The site on this PDZ domain-containing protein from Cryobacterium mixes acidic and basic side chains with aromatic and aliphatic ones, spread over strands and loops. A binder has to cover nonpolar surface there without stranding a charge. Every verdict on binding below is a prediction from a modeled interface, and neither structures nor outcomes are measured.

Target sequence: MDDGTKGDEFGYFEPIEPVVAALTAIFGGEPVMTTYEGIPSVDYDWSGVSIGTDGPAQRPTNPAIIMHVTAAEVHGIGIETVDGIQVGDPVAVLEVANPSHRWQRDGVEELVIKVNSVPVTPEDNERTFSVELRSCPSDGPVTEFAAPMKNFE

Starting minibinder, the first lead: PEILRVERDKPVEVGVDGSNFRIKYVEVHMRHYIVITDLDSGKPSSVSSNRLTDLYKILEFEIPNGKRYVAYIRFDENDRSIAYVEVEEIG

Computed backbone of the complex, before any changes:
């Protein structure tokens, strides 16, 4: 895992089913499988970390797997980005060092920080996949992160 | 054409040339979707956005009776709880 899980690695374009099996073994329990009305997504959730699909996978722009993390650990397993960022980490140093945006959301200012941006392909000079970190309120700790997140589409 | 202000998680309904739709703005796993459901058939159609650089979306869809529609969607650049949606029948 290169985006928040230790011990196993998978790429954004790996088939989801073997990854679900591997994470089920790591976390020691079956995920809750969720679908959403009108959204072409199937998600597998271990209460604090999920992986899912968003429509058909298509290289190089539509990944097979999207990961979303809302907890610092799941079933006793710590979850962090490749650079060691966890839910609960303070945002001040991260905001200084990385691109970020602030918005209103339900009357509260939120902060989104982009880290670990990589080109969609080695030759792409505009399109990236990133990890997006969120804090809400904006001066609070990281509350969640997801990857891969596009700067396009 | 009527431009609808759609708040996240607060669906609105609109009639367009004899068809009725529910428009829903949702966020799932930090991803932003507009879902338009044909109320007669229950058929949904959706589009997603990264909300950082992709504020304008167009969603074309067909309902089971053969009528076709287009939705013009604008996500509010300052408030991540708000989108604006206009639905038209395609002649």

Replaced residues belong to the binder, and their contact partners belong to the target.

## Design 1

In a binder loop, Asp79 goes to Glu and Ser81 to Phe. Asp79 only grazes the target, while Ser81 hydrogen-bonds to Asp106. Grafting the pair onto the current lead loosens its predicted grip. Phe81 rests on Arg105 without those hydrogen bonds, and Glu79 brings its charge near Asp106. Repulsion may contribute, as may the loss of salt bridges from binder Arg8 and Glu27.

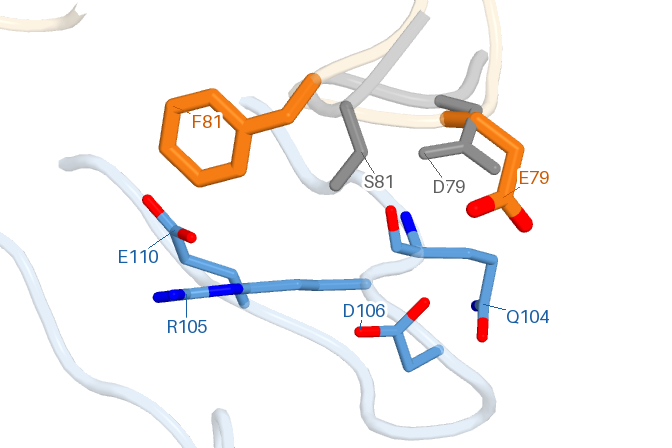
Asp79 to Glu and Ser81 to Phe near Gln104, Arg105 and Asp106, with old side chains gray, new ones orange and target residues blue. In every panel, a dashed line is a polar contact in that particular model; some don't hold up in repeat predictions, and the text doesn't count them.

## Design 2

Two loop residues change, His29 to Tyr and Glu77 to Met. His29 hydrogen-bonds to Asp43, Ser50 and His68, and Glu77 makes a backbone hydrogen bond with Trp103. This binder is predicted to stick about as well as the current lead. Tyr29 covers the same partners and hydrogen-bonds to Asp45, while the backbone bond at 77 shifts to His101, apparently an even trade.

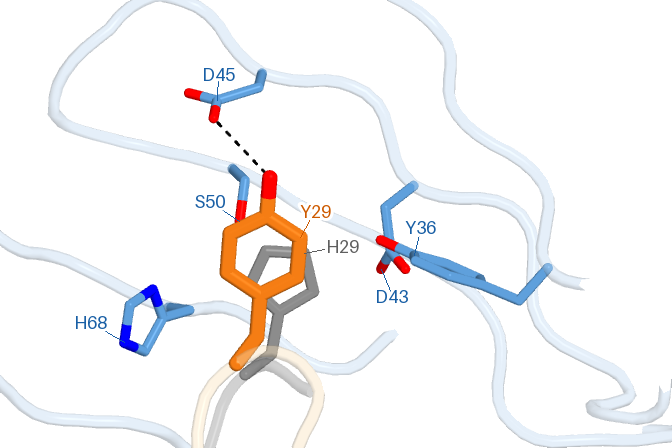
His29 to Tyr beside Asp43, Asp45, Ser50 and His68.

## Design 3

Strand residue Glu27, salt-bridged to Arg105 and Arg134, becomes Met, and loop residue Arg51, at the fringe of Trp103, becomes Gln. Given both, the variant is expected to fall short of the current lead. Gln51 meets Asn151 and Phe152. Met27 lies against Arg105 but cannot offset either arginine's charge, a likely cost.

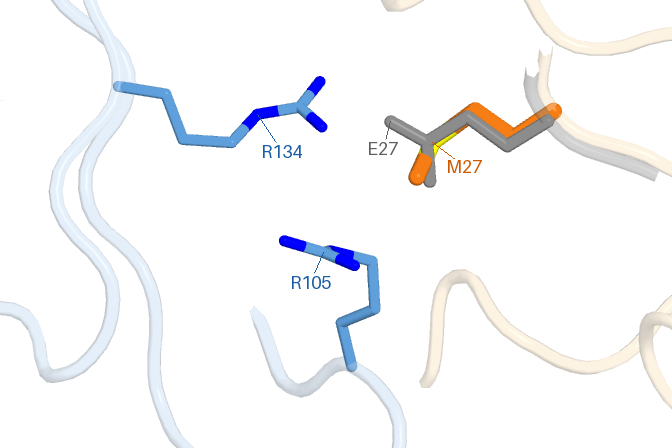
Glu27 to Met beside Arg105 and Arg134.

## Design 4

Strand residue Lys24, paired with Glu37, becomes Tyr, and His29, with its hydrogen-bond network, becomes Ser. These replacements leave the predicted grip about unchanged. Tyr24 finds no steady partner and Ser29 merely touches His68, so neither set of polar contacts looks essential.

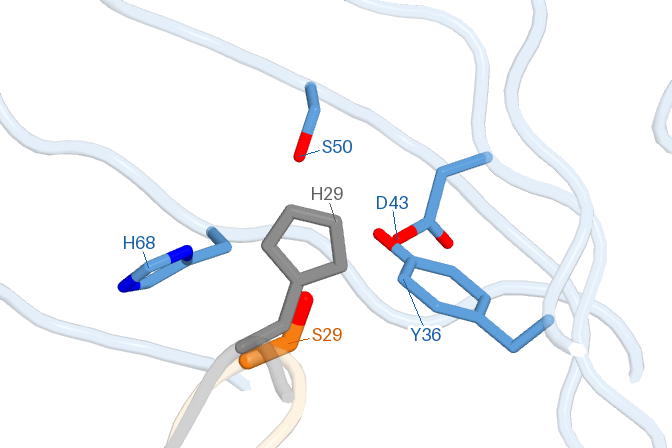
His29 to Ser beside Asp43, Ser50 and His68.

## Design 5

The loop replacements are Met30 to Phe and Arg80 to Ala. Met30 lies in a patch formed by His68, Glu132, Arg134, Glu144, Phe145 and Ala146. Arg80 touches Trp103 and pairs with Glu110, but sits near Arg134. The binder bearing both is predicted to stick better, and becomes the current lead. Phe30 keeps the whole patch and reaches Met149. Ala80 retains a backbone bond to Gln104, shedding both the salt bridge and the repulsion. Fuller packing, charge relief or both could explain the gain.

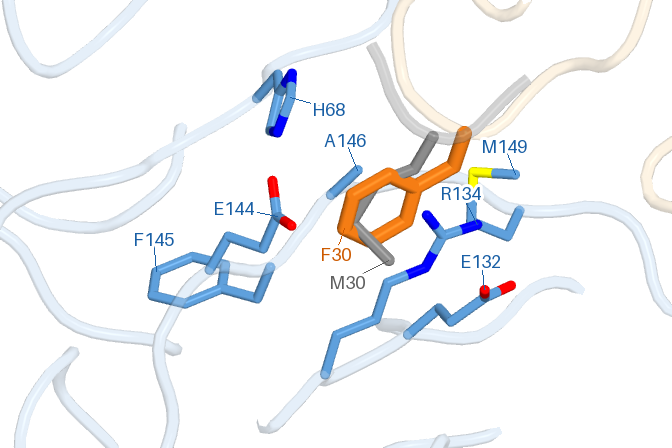
Met30 to Phe among His68, Arg134, Phe145 and Met149.

## Design 6

In separate loops, Arg8 goes to Pro and Asn50 to Ile. Arg8 pairs with Asp106 close to Arg105, and Asn50 hydrogen-bonds to the Lys150 backbone. The variant is expected to bind less well than the current lead. Pro8 loses contact and Ile50 only brushes Glu153. Isoleucine's side chain cannot hydrogen-bond, and proline may strain its loop.

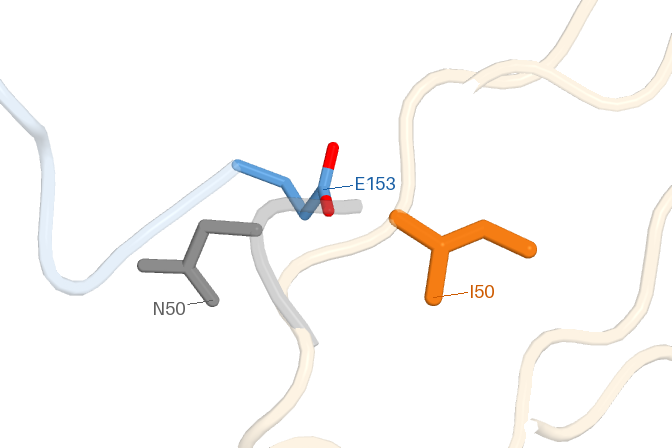
Asn50 to Ile near Glu153, with the old binder laid onto the new pose.

## Design 7

Phe30 returns to Met, loop residue Thr53 becomes Leu, and Ala80 becomes Pro. They touch the His68 patch, Asn151, and the Trp103 to Arg105 strand, respectively. Grafting these onto the current lead weakens its modeled grip. Leu53 turns to His101 and Trp103, and Met30 misses Met149. Pro80, which has no amide hydrogen, loses the backbone bond to Gln104. Either loss could matter.

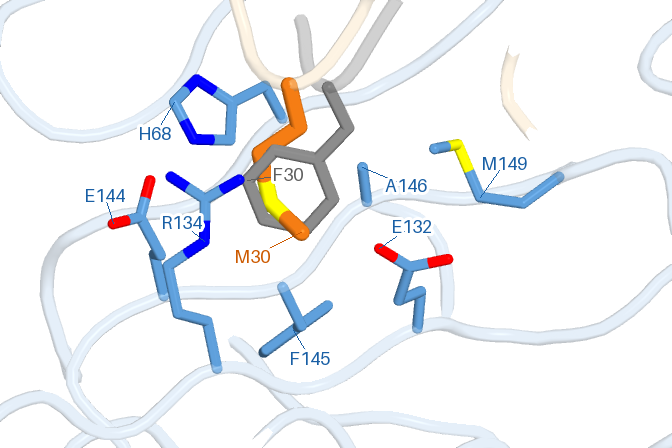
Phe30 to Met among His68, Arg134, Phe145 and Met149.

## Design 8

Arg8, the partner of Asp106, becomes Gly, and Asp79, skimming Trp103 and Gln104, becomes Asn. This binder is predicted to stick as well as the current lead. Asn79 stays peripheral and Gly8 has no steady contact. The salt bridge seems dispensable, perhaps because repulsion from Arg105 offsets it.

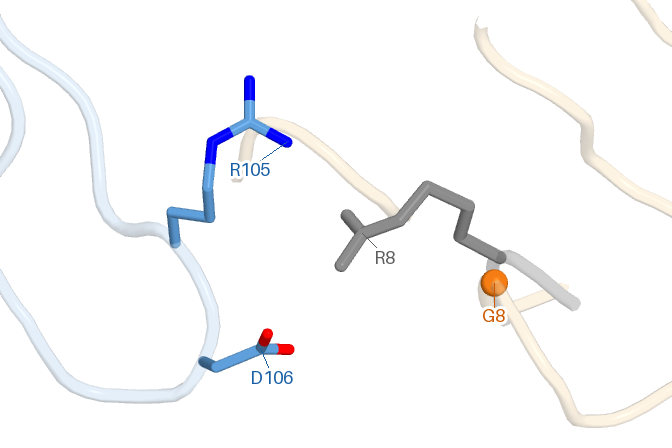
Arg8 to Gly near Arg105 and Asp106.

## Design 9

Phe30, in the His68 patch, goes to Met, and Ala80, against Trp103 and Arg105, goes to Phe. Given these, the variant is expected to trail the current lead. Phe80 gains no partners over alanine, and Met30 again misses Met149. An aromatic ring at 80 apparently cannot make up for one removed at 30.

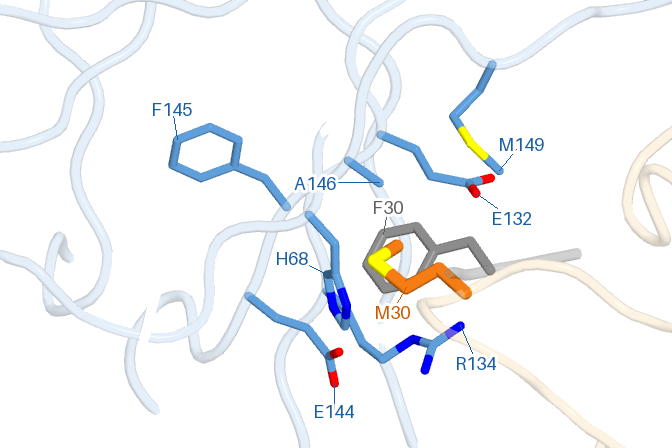
Phe30 to Met beside His68, Ala146 and Met149.

## Design 10

Val14, on a strand with no steady target contact, becomes Leu, and His29, bonded to Asp43 and His68, becomes Asn. Together they tighten the predicted grip, making this the current lead. Asn29 keeps a hydrogen bond to Asp43 and touches Ile66, while binder Tyr33 gains a bond to Ser41. Leu14 stays off the interface. The compact amide may fit better, but the credit cannot be divided.

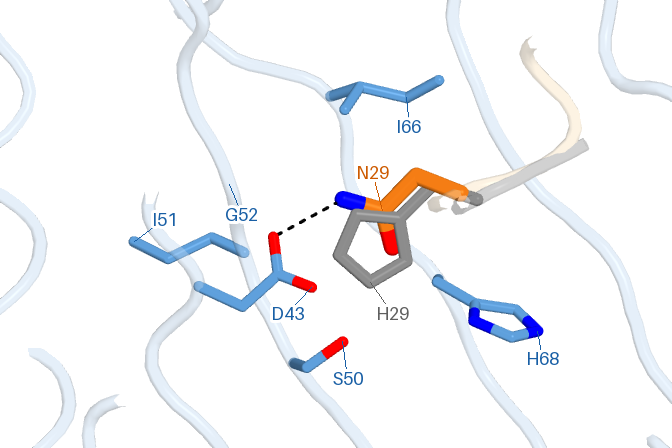
His29 to Asn beside Asp43, Ile66 and His68.

## Design 11

Strand residue Val28, against Tyr36, becomes Met, and Ser81, bonded to Asp106, becomes Val. The binder bearing both is predicted to hold about as well as the current lead. Met28 extends to Ser41 while Val81 gives up the hydrogen bond. These effects may be small or may cancel.

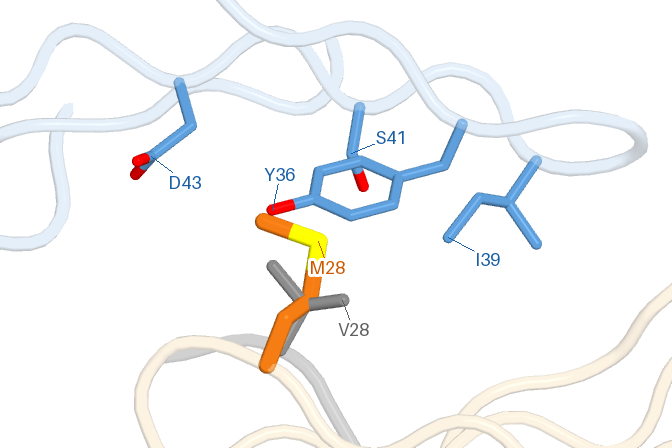
Val28 to Met beside Tyr36 and Ser41.

## Design 12

The replacements are Pro44 to Asp on a strand, and Arg51 to Lys and Thr53 to Asn in a loop. The old residues touch Gly38, Trp103 and Asn151, respectively. This variant is expected to surpass the current lead, and takes its place. Those contacts persist, Asn53 adds a hydrogen bond to the Lys150 backbone, and binder Asn50 gains one to the Glu153 backbone. Better anchoring of the target's tail is a plausible cause.

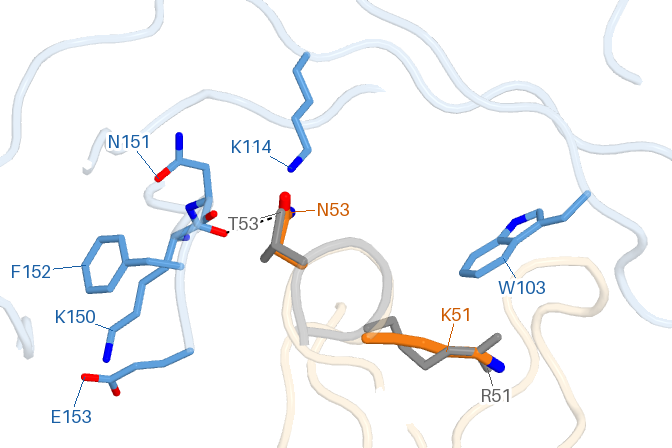
Thr53 to Asn and Arg51 to Lys near Trp103, Lys150 and Asn151.

## Design 13

Arg8, paired with Asp106, goes to Tyr, and loop residue Leu52, against His101 and Trp103, goes to Ala. Grafting these onto the current lead loosens its computed grip. Tyr8 has no steady partner, and Ala52 hardly reaches either ring. Since glycine is tolerated at 8, lost nonpolar packing at 52 is the likelier cause.

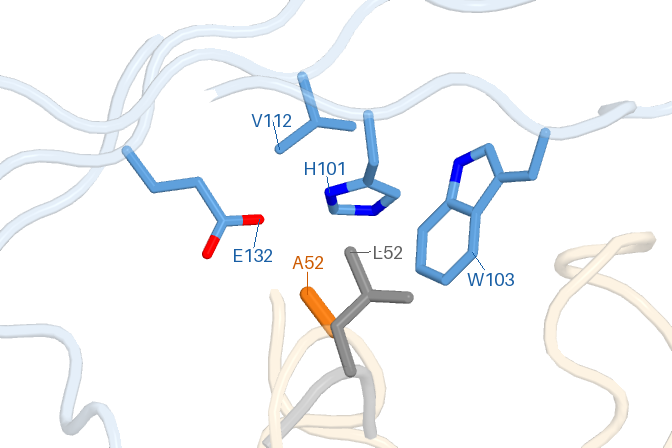
Leu52 to Ala beside His101 and Trp103.

## Design 14

Glu27, bridging Arg105 and Arg134, becomes Arg, and Phe30, filling the His68 patch, becomes Lys. This binder is predicted to stick far worse than the current lead. Lys30 pairs with Glu144 but covers less of the patch. Both new positive charges sit near Arg134, and Arg27 also faces Arg105, so repulsion probably compounds the poorer packing.

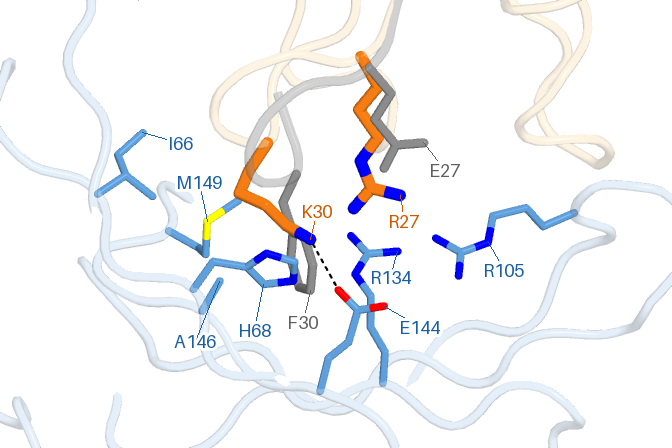
Phe30 to Lys and Glu27 to Arg near Arg105, Arg134 and Glu144.

## Design 15

Arg8 goes to Lys, Phe30 to Leu and Asn53 to Glu. Their partners include Asp106, the His68 patch and the Lys150 backbone, respectively. Given all three, the variant is expected to fall far short of the current lead. Lys8 loses the salt bridge yet stays near Arg105, and Leu30 misses Glu132 and Met149. Glu53 leaves the tail for Lys114, and binder Asn50 loses its tail bond too. Several losses probably add up.

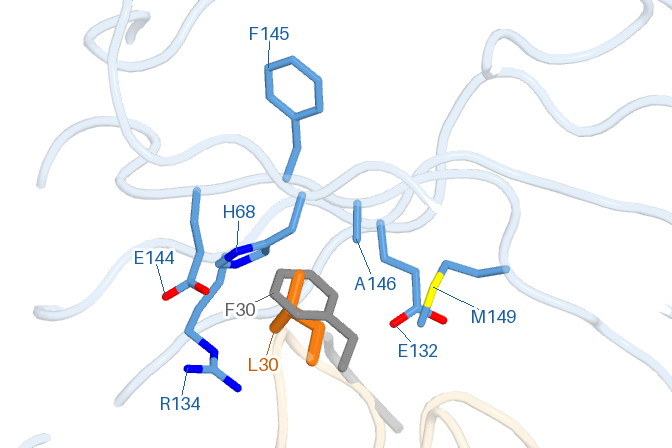
Phe30 to Leu among His68, Glu132 and Met149.

## Design 16

Phe30, in the His68 patch, becomes Tyr, and Ser81, bonded to Asp106, becomes Asp. The pair leaves the predicted grip about the same. Tyr30 keeps all of phenylalanine's partners and hydrogen-bonds to Glu144, suggesting that the ring is what counts. Asp81 touches Arg105 and bonds to the Asp106 backbone, though near that residue's like charge.

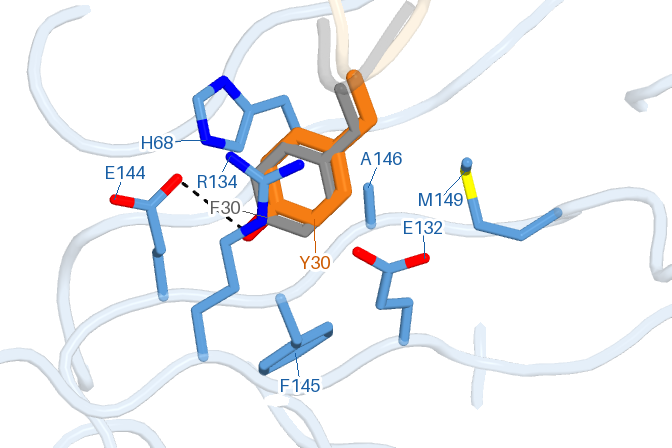
Phe30 to Tyr among His68, Glu144 and Met149.

## Design 17

Phe30 goes to Met, Asp76 to Asn and Glu77 to Asp. Phe30 fills its patch, loop residue Asp76 grazes Trp103, and Glu77 makes a backbone bond with His101. The binder bearing these is predicted to stick worse than the current lead. Contacts at 76 and 77 are unchanged, while Met30 loses Met149, pointing again to the missing ring.

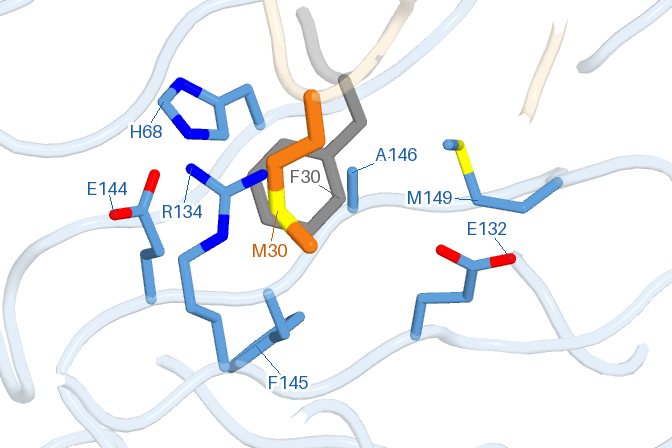
Phe30 to Met beside His68, Phe145 and Met149.

## What the predictions favor

Design 12 is the best overall, with a confidently modeled interface and far better predicted binding than the start. It carries Val14 to Leu, His29 to Asn, Met30 to Phe, Pro44 to Asp, Arg51 to Lys, Thr53 to Asn and Arg80 to Ala.

Final sequence: PEILRVERDKPVELGVDGSNFRIKYVEVNFRHYIVITDLDSGKDSSVSSNKLNDLYKILEFEIPNGKRYVAYIRFDENDASIAYVEVEEIG

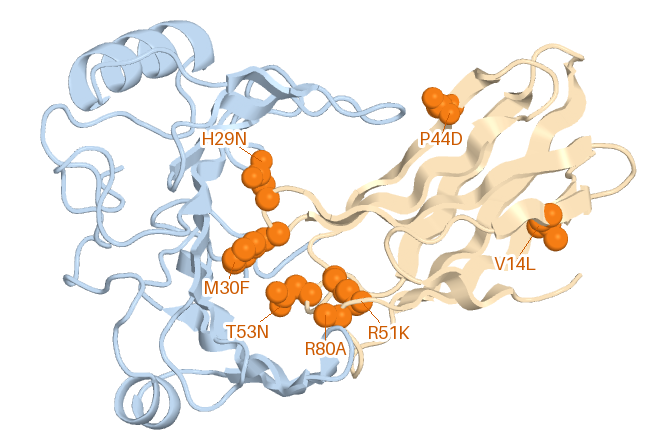
The final complex, with the target pale blue, the binder pale orange and side chains that differ from the start as orange spheres.

Replacements always come in groups here, so preferences at single positions are inferences. The predictions favor Phe or Tyr at binder position 30, spanning the target's patch from His68 to Met149, and an acid at 27 facing Arg105 and Arg134. They also favor a leucine-sized nonpolar group at 52 against His101 and Trp103, and amides at 50 and 53 that bond to the backbone of the target's tail. Alanine suffices at 80, with its backbone free to pair with Gln104. Position 29 tolerates several polar residues, with Asn in the best design, while the salt bridges from 8 and 24 and the hydrogen bond from 81 appear optional.

The changes to avoid are positive charge near the target's Arg105 and Arg134, loss of the ring at 30, truncation at 52, and probably proline at 80.